The target is BIG2 domain-containing protein, shown here as what may be a single domain: MPDSIKTLKVGDTYDLNVVVEPSNQSKLLKYTTDQTNIVSINRDGQVTAEAQGIATVKATVGNMSDTITINVEA

We start from an antibody Fv, a heavy and a light variable chain, each numbered straight through from its first residue: VH: EVQLVESGGGLVQPGGSLRLSCAASGYTISDYQMHWVRQAPGKGLEWVGYNYLGVDSTNYNEKFKGRFTISSDKSKNTAYLQMNSLRAEDTAVYYCSRDGFGEGLDYWGQGTLVTVSS VL: DIQMTQSPSSLSASVGDRVTITCRASQAISFYLAWYQQKPGKAPKLLIYSVDDLQTGVPSRFSGSGSGTDFTLTISSLQPEDFATYYCQEHSKGLFTFGQGTKVEIK

Structure prediction before any mutation:
């Protein structure tokens, strides 16, 4: 993954659009974050910016994962 | 081989203060949230708060804000719970526990008993 | 803030029974829900995270389900070592709330 930082404002939404290979494993994709007070993420990979701050979002399929940093501005 | 060991519990009088420690091994505490959870005798679990040292973030259950302070020392790989103005209802076993990157509290210490009594 | 209500508060069951414990959130919590097992005198143990993901080392007879505000822990065939108190816990919005617990006892 390239070094990814996505900047949002409070109230914004952003679709991560994670692609899983092989594609038949896309339903196994899970999203977590280290700071649920700053961002929230639904099962479809849509991030909602909840509060100012910096959070890491992790997408996981089995033992493989990747991360993106979300910077939320007021 | 992640291990958490609480210490510092004991008997204290109402109005007193006590500092609990949670020594972590097998990982770097700045990389995860460190939580404190308490359980009064015969009662359920009650979340106290956490410190996430790597991003300098601390959150509390509002019930304890102002009396309890959560902090960490990276050089000692240790988290702390400072409890002030203690009351009888603060009598409980206090656990530290790690949040596995928003995947739940995956490791727990053995707990340390705090008794607040005259 | 979010309130978590478990039911039942206690139940009696026999070895081999299917046991179902429910947890209701006062508002939707997506998949930020975990289940813990606690035996007397011991620290809680994480069983299930993200609604339905089994923690390493947890027997497959444990399962989780649910969405929105209603979540379920199921033990498909109760074993002697499963007599314990079970807690659900949400962690939405940086706050952590446990349910009041469900005690599972030998009938």

Everything you hear today about structure or binding is the output of a prediction model; no assay has tested any of it.

The first step edits two light-chain loops, with F31Y in CDR-L1 and H91Q in CDR-L3. F31 packs on the target's Y31 and R43, while H91 makes a backbone H-bond to T36. Light-chain F31Y/H91Q appears beneficial to predicted binding, so it becomes the parent. Y31 keeps the packing and adds a side-chain H-bond to the backbone of the target's Y31. Q91 now reaches T36 with its side chain, by H-bond and by packing. Perhaps the added polar groups help, though the pair can't be separated.

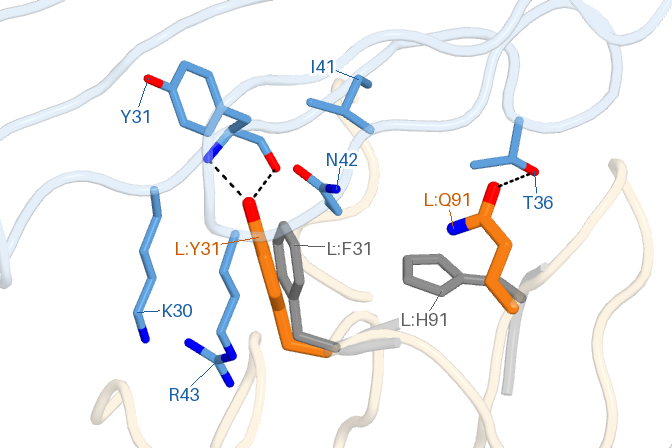
Close-up of light-chain F31Y and H91Q near the target's Y31, T36 and R43, with the old side chains gray, the new ones orange and the target blue. The close-ups each come from a single predicted structure, whose polar contacts are dashed; the text follows the consensus of the predictions, so the two can differ.

Next, CDR-H3, with heavy-chain F101I/E103D. F101 packs on a stretch of target from T32 to D34 and on T56 and K58, and its backbone H-bonds to T32. E103 packs on T32 and forms a salt bridge with K58. My guess is that F101I/E103D weakens predicted binding, and the parent stays. I101 loses T56, and D103 keeps the salt bridge but loses T32. Both new side chains are smaller, which may be why they cover less.

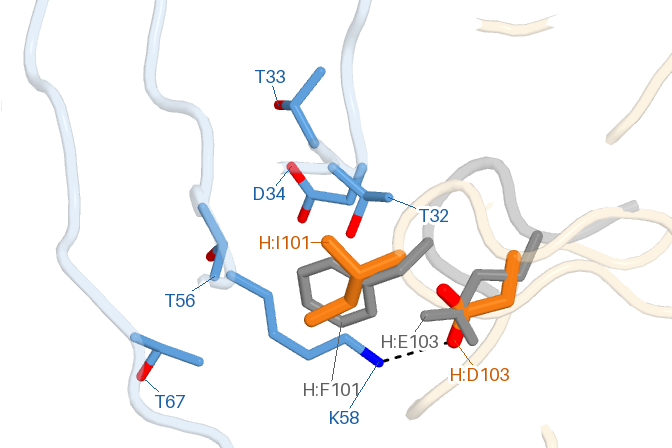
Close-up of heavy-chain F101I and E103D near the target's T32, D34, T56 and K58.

Now heavy-chain N59S/G102R, in CDR-H2 and CDR-H3. N59 only brushes the target's N37, and G102 only brushes T33. Once N59S/G102R is introduced, the binder becomes a weaker binder by prediction, so we keep the parent. Neither new residue holds a steady target contact, and light-chain Q91 stops packing on T36. Possibly arginine is too bulky where glycine sat, but N59S came along with it.

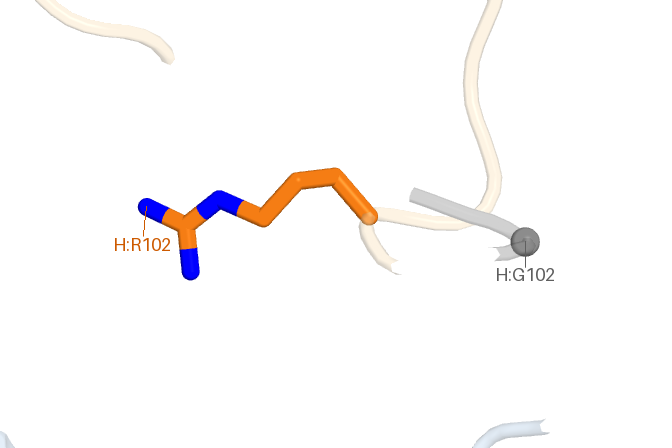
Close-up of heavy-chain G102R, with the old binder laid onto the new pose and no target residue close enough to be drawn.

This step joins heavy-chain F101E with light-chain Y31Q. We have met both old residues: F101 packs broadly across T32 to D34, T56 and K58, and Y31 sits on the target's Y31 and R43. Probably, F101E/Y31Q leaves the binder binding the target less tightly, as far as the model can tell, and the parent is unchanged. The model can't place either new side chain with confidence. Both edits swap an aromatic ring for a non-aromatic polar group, a plausible reason for the loss.

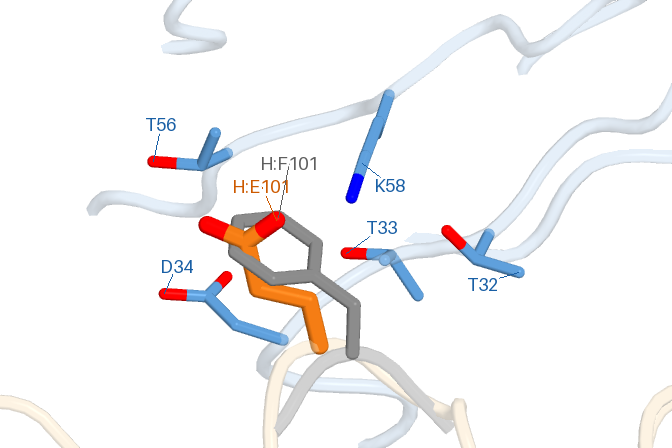
Close-up of heavy-chain F101E near the target's T32, T33, D34, T56 and K58.

Staying in CDR-L1, we take light-chain Y31R/Y32E. Y31 has the contacts just described, and its neighbor Y32 packs on T32 and T36. With Y31R/Y32E introduced, the predicted affinity of the binder for the target falls, and the parent remains. Again neither new residue settles into a reliable position. Two aromatic rings go and two charges arrive; I suspect the lost rings matter, but nothing here says which one.

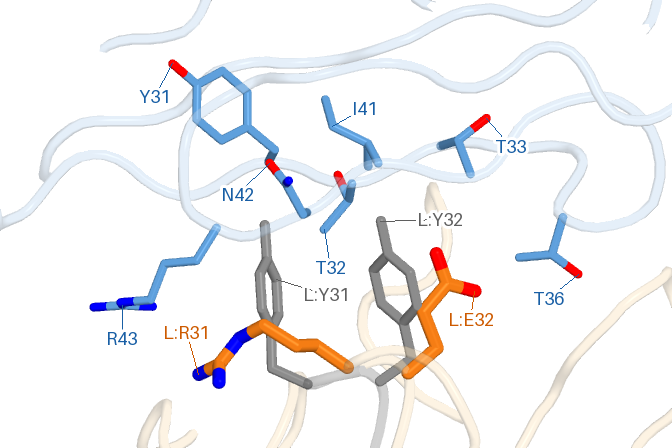
Close-up of light-chain Y31R and Y32E near the target's Y31, T32, T36 and R43.

A single edit now, light-chain G94N in CDR-L3. G94 makes a backbone H-bond to T36. G94N appears detrimental to predicted binding, so the parent holds. Curiously, N94 keeps that bond, adds an H-bond to Q35 and packs on N37. Meanwhile, Q91 trades its side-chain H-bond and packing on T36 for a backbone H-bond. The larger side chain may gain its contacts at its neighbor's expense.

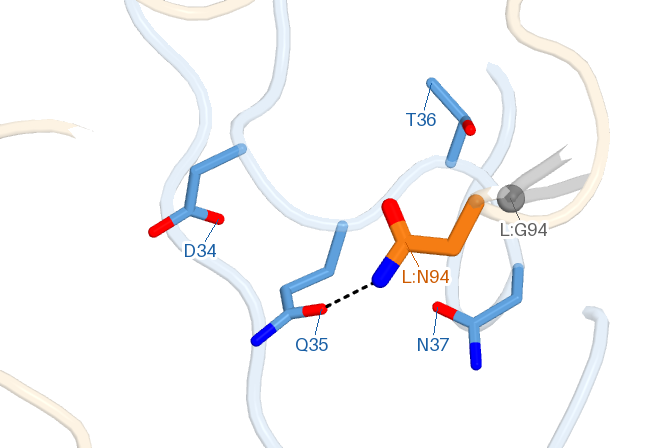
Close-up of light-chain G94N near the target's Q35, T36 and N37.

Over to CDR-L2, and light-chain D52W. D52 forms a salt bridge with the target's K30. My guess is that D52W leaves predicted binding unchanged, and the parent is kept. W52 gives up the salt bridge and packs on R43 instead. The new aromatic contact may roughly pay for the lost charge pair.

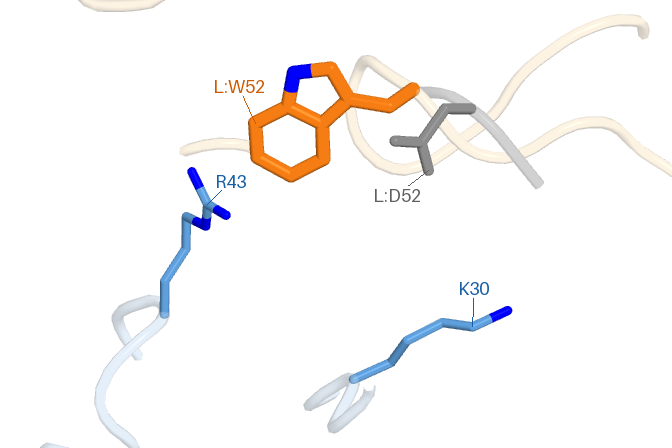
Close-up of light-chain D52W near the target's K30 and R43.

Right beside it is light-chain V51W. V51 has only marginal contact with R43. Once V51W is introduced, the binder becomes neither a tighter nor a weaker binder in the model's view, and the parent stands. W51 packs on both K30 and R43, so there is more contact without a predicted gain, and the contacts don't tell us why.

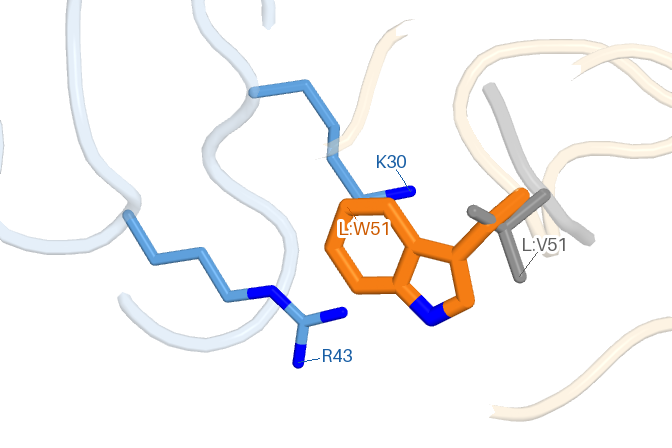
Close-up of light-chain V51W near the target's K30 and R43.

Another light-chain pair is Y31W/D53E. Y31 packs on the target's Y31 and R43 and H-bonds to the backbone of Y31; D53, in CDR-L2, packs on K30 and forms a salt bridge with it. Probably, Y31W/D53E leaves the binder binding the target just as tightly, on the model's reading, and the parent carries on. W31 keeps the old contacts and adds packing on K30, whereas E53 packs on K30 without the salt bridge. A gain and a loss may cancel.

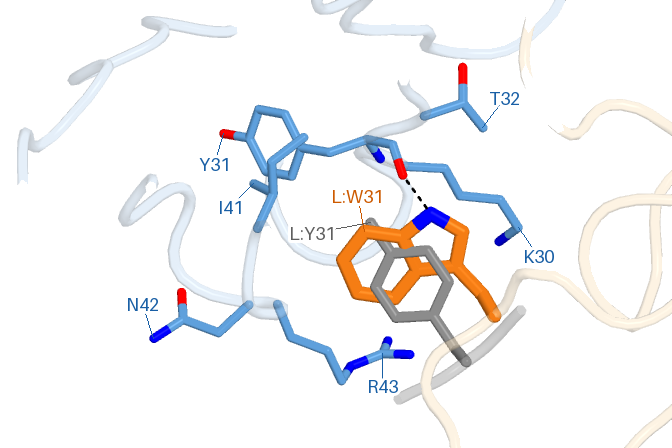
Close-up of light-chain Y31W near the target's K30, Y31 and R43.

The next step pairs heavy-chain G102S with light-chain D53T. G102 grazes T33, and D53 has its salt bridge with K30. With G102S/D53T introduced, the predicted affinity of the binder for the target rises, and this is the new parent. S102 bonds to the backbone of T33 through both its backbone and its side chain, and heavy-chain E103 gains an H-bond to T32. Against that, T53 scarcely meets K30, and Q91 loses its H-bond to T36. Serine's small polar side chain seems to suit this spot, though the pair was never split.

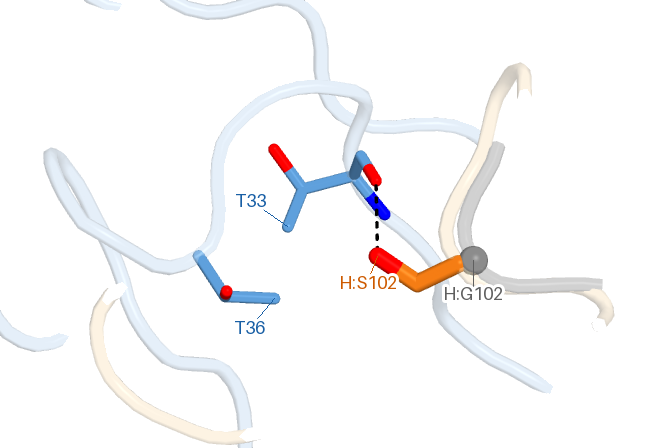
Close-up of heavy-chain G102S near the target's T33 and T36.

We return to that serine with heavy-chain S102L and light-chain Q91A. S102 holds the backbone of T33, and Q91 packs on T36. S102L/Q91A appears strongly detrimental to predicted binding, and the parent survives. L102 drops both bonds to T33 and packs on T36, A91 has no steady contact, and E103 lets go of T32. Leucine can't make a side-chain H-bond, a likely part of the damage.

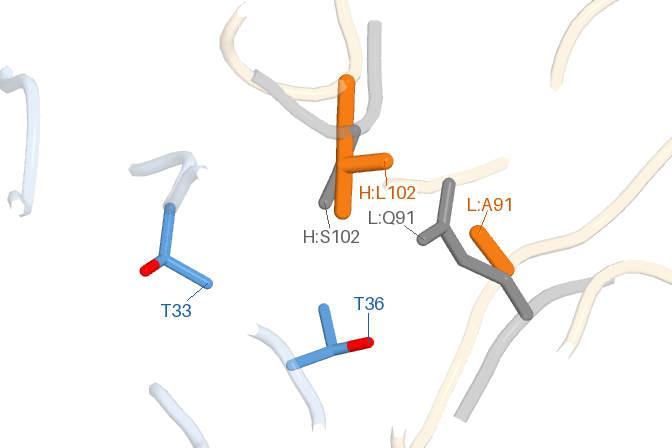
Close-up of heavy-chain S102L and light-chain Q91A near the target's T33 and T36.

Now light-chain D52E/G94H. D52 forms its salt bridge with K30, and G94 its backbone H-bond to T36. My guess is that D52E/G94H weakens predicted binding severely; the parent stays put. Yet E52 keeps the salt bridge, and H94 keeps the bond while packing on N37. These contacts don't explain so large a drop.

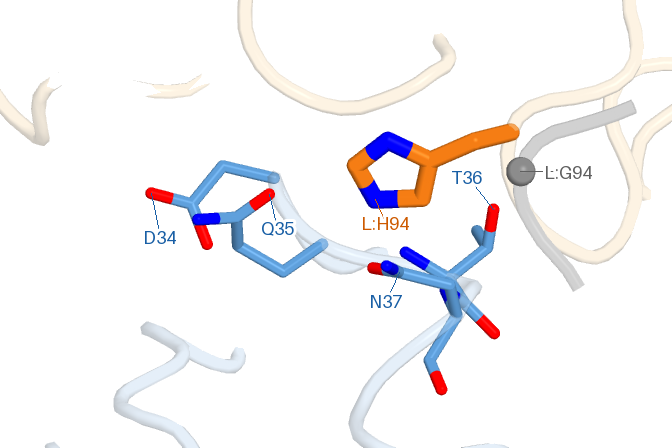
Close-up of light-chain G94H near the target's Q35, T36 and N37.

This step takes heavy-chain E103Y with light-chain K93L. E103 forms a salt bridge with K58 and also H-bonds to and packs on T32; K93 shares a backbone-to-backbone H-bond with T36. Once E103Y/K93L is introduced, the binder becomes a weaker binder, again by prediction, and the parent remains. Y103 still packs on T32, but L93 exchanges its bond for packing on E50. Tyrosine has no negative charge to offer K58, which probably hurts.

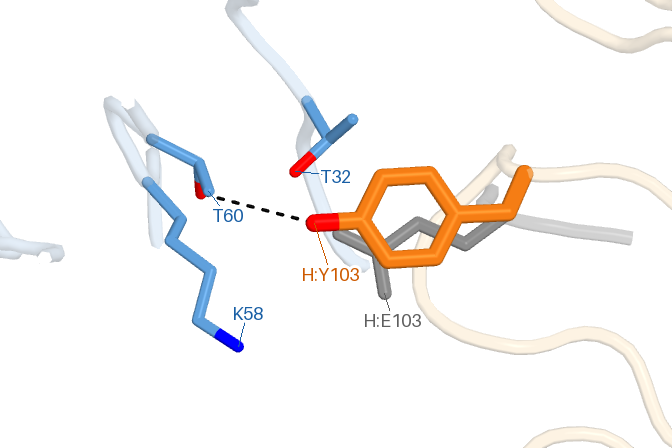
Close-up of heavy-chain E103Y near the target's T32 and K58.

A lone edit in CDR-H3 follows, heavy-chain G100Y. G100 lies at the edge of T33 and D34, with little real contact. Probably, G100Y leaves the binder binding the target more tightly, if the model is right, so it joins the parent. Y100 itself just skims K58. Such slight contact doesn't account for the gain.

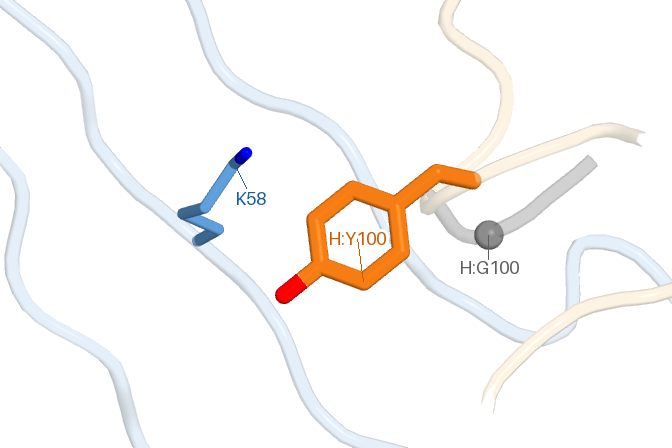
Close-up of heavy-chain G100Y near the target's K58.

Three edits arrive together: heavy-chain G54K in CDR-H2, with light-chain Y32I and S50Y. G54 has no steady contact, Y32 packs on T32 and T36, and S50 lightly touches K30 and T32. With G54K/Y32I/S50Y introduced, the predicted affinity of the binder for the target rises, and we have a new parent. K54 forms a salt bridge with D34. Y50 packs on K30, Y31 and T32 and H-bonds to the backbone of Y31, while I32 makes only light contact. D52 loses its salt bridge with K30, and E103 its H-bond to T32. The new charge pair and aromatic packing may outweigh those losses, but no single edit earns the credit.

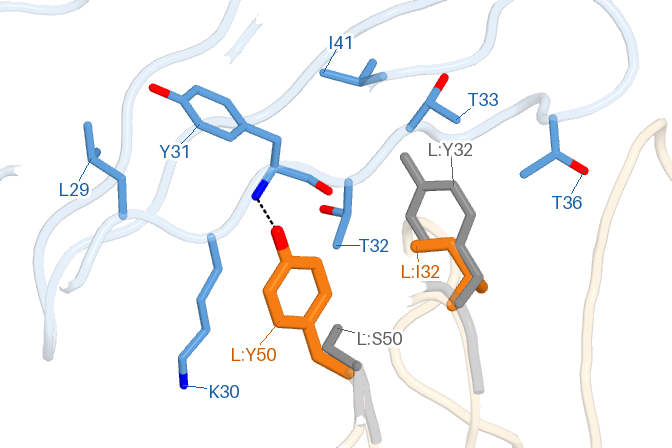
Close-up of light-chain S50Y and Y32I near the target's K30, Y31, T32 and T36.

Another trio is heavy-chain K54D with light-chain Y31L and D52N. K54 pairs with D34, Y31 packs on R43, and D52 has only faint contact with R43. K54D/Y31L/D52N appears highly detrimental to predicted binding, so the parent is retained. D54 and N52 have no steady contact, though L31 still packs on R43. K54D puts a negative charge where a positive one faced D34, a likely contributor.

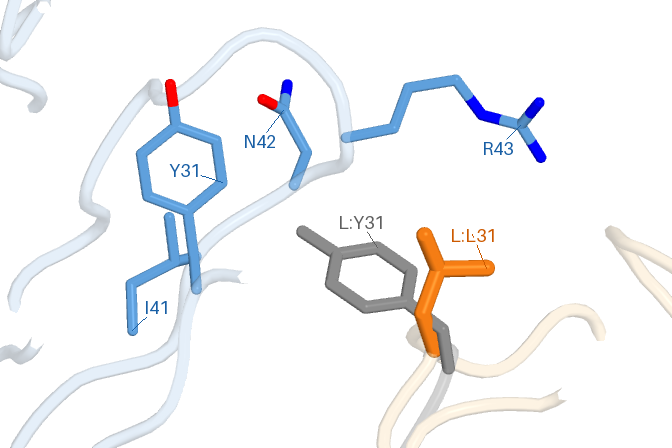
Close-up of light-chain Y31L near the target's Y31 and R43.

That leaves the G54K/Y32I/S50Y parent as the best design, predicted to bind far better than the start: VH: EVQLVESGGGLVQPGGSLRLSCAASGYTISDYQMHWVRQAPGKGLEWVGYNYLKVDSTNYNEKFKGRFTISSDKSKNTAYLQMNSLRAEDTAVYYCSRDYFSEGLDYWGQGTLVTVSS VL: DIQMTQSPSSLSASVGDRVTITCRASQAISYILAWYQQKPGKAPKLLIYYVDTLQTGVPSRFSGSGSGTDFTLTISSLQPEDFATYYCQEQSKGLFTFGQGTKVEIK

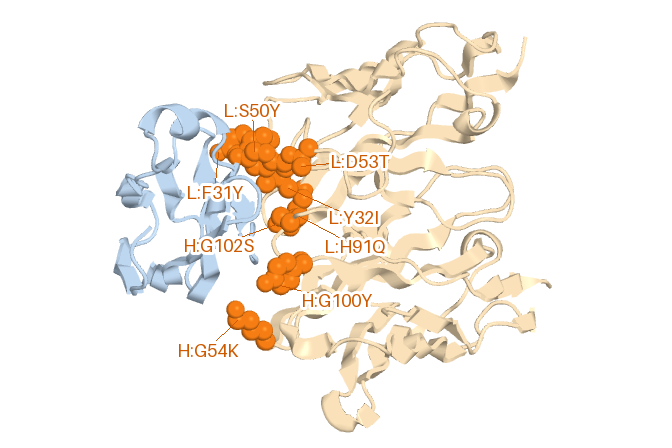
The whole final complex, with the target pale blue, the binder pale orange and the side chains that differ from the start shown as orange spheres.

So what does this target want from a binder? On the heavy chain, the predictions favor an aromatic at 101, spread over T33, D34, T56 and K58, and an acid at 103 to pair with K58. Glutamate is the safer acid there, though both replacements were tested in pairs. At 102, they favor a small polar serine on the backbone of T33, over arginine or leucine. Lysine at 54 suits the acidic D34, and aspartate looks a poor choice, with the caveat that both came in trios. Tyrosine at 100 is favored on its own, for reasons we can't see.

On the light chain, an aromatic at 31 looks best beside R43: tyrosine or tryptophan, rather than glutamine, arginine or leucine, though always with companion edits. Tyrosine at 50 covers K30 to T32 in the best design. Near T36, the predictions favor keeping glycine at 94, where asparagine alone does harm, and glutamine at 91. Acids facing K30 look less essential than their salt bridges suggest, since D52W costs nothing and D53T sits in an improved design. And more contact is not always better, as V51W and G94N both show.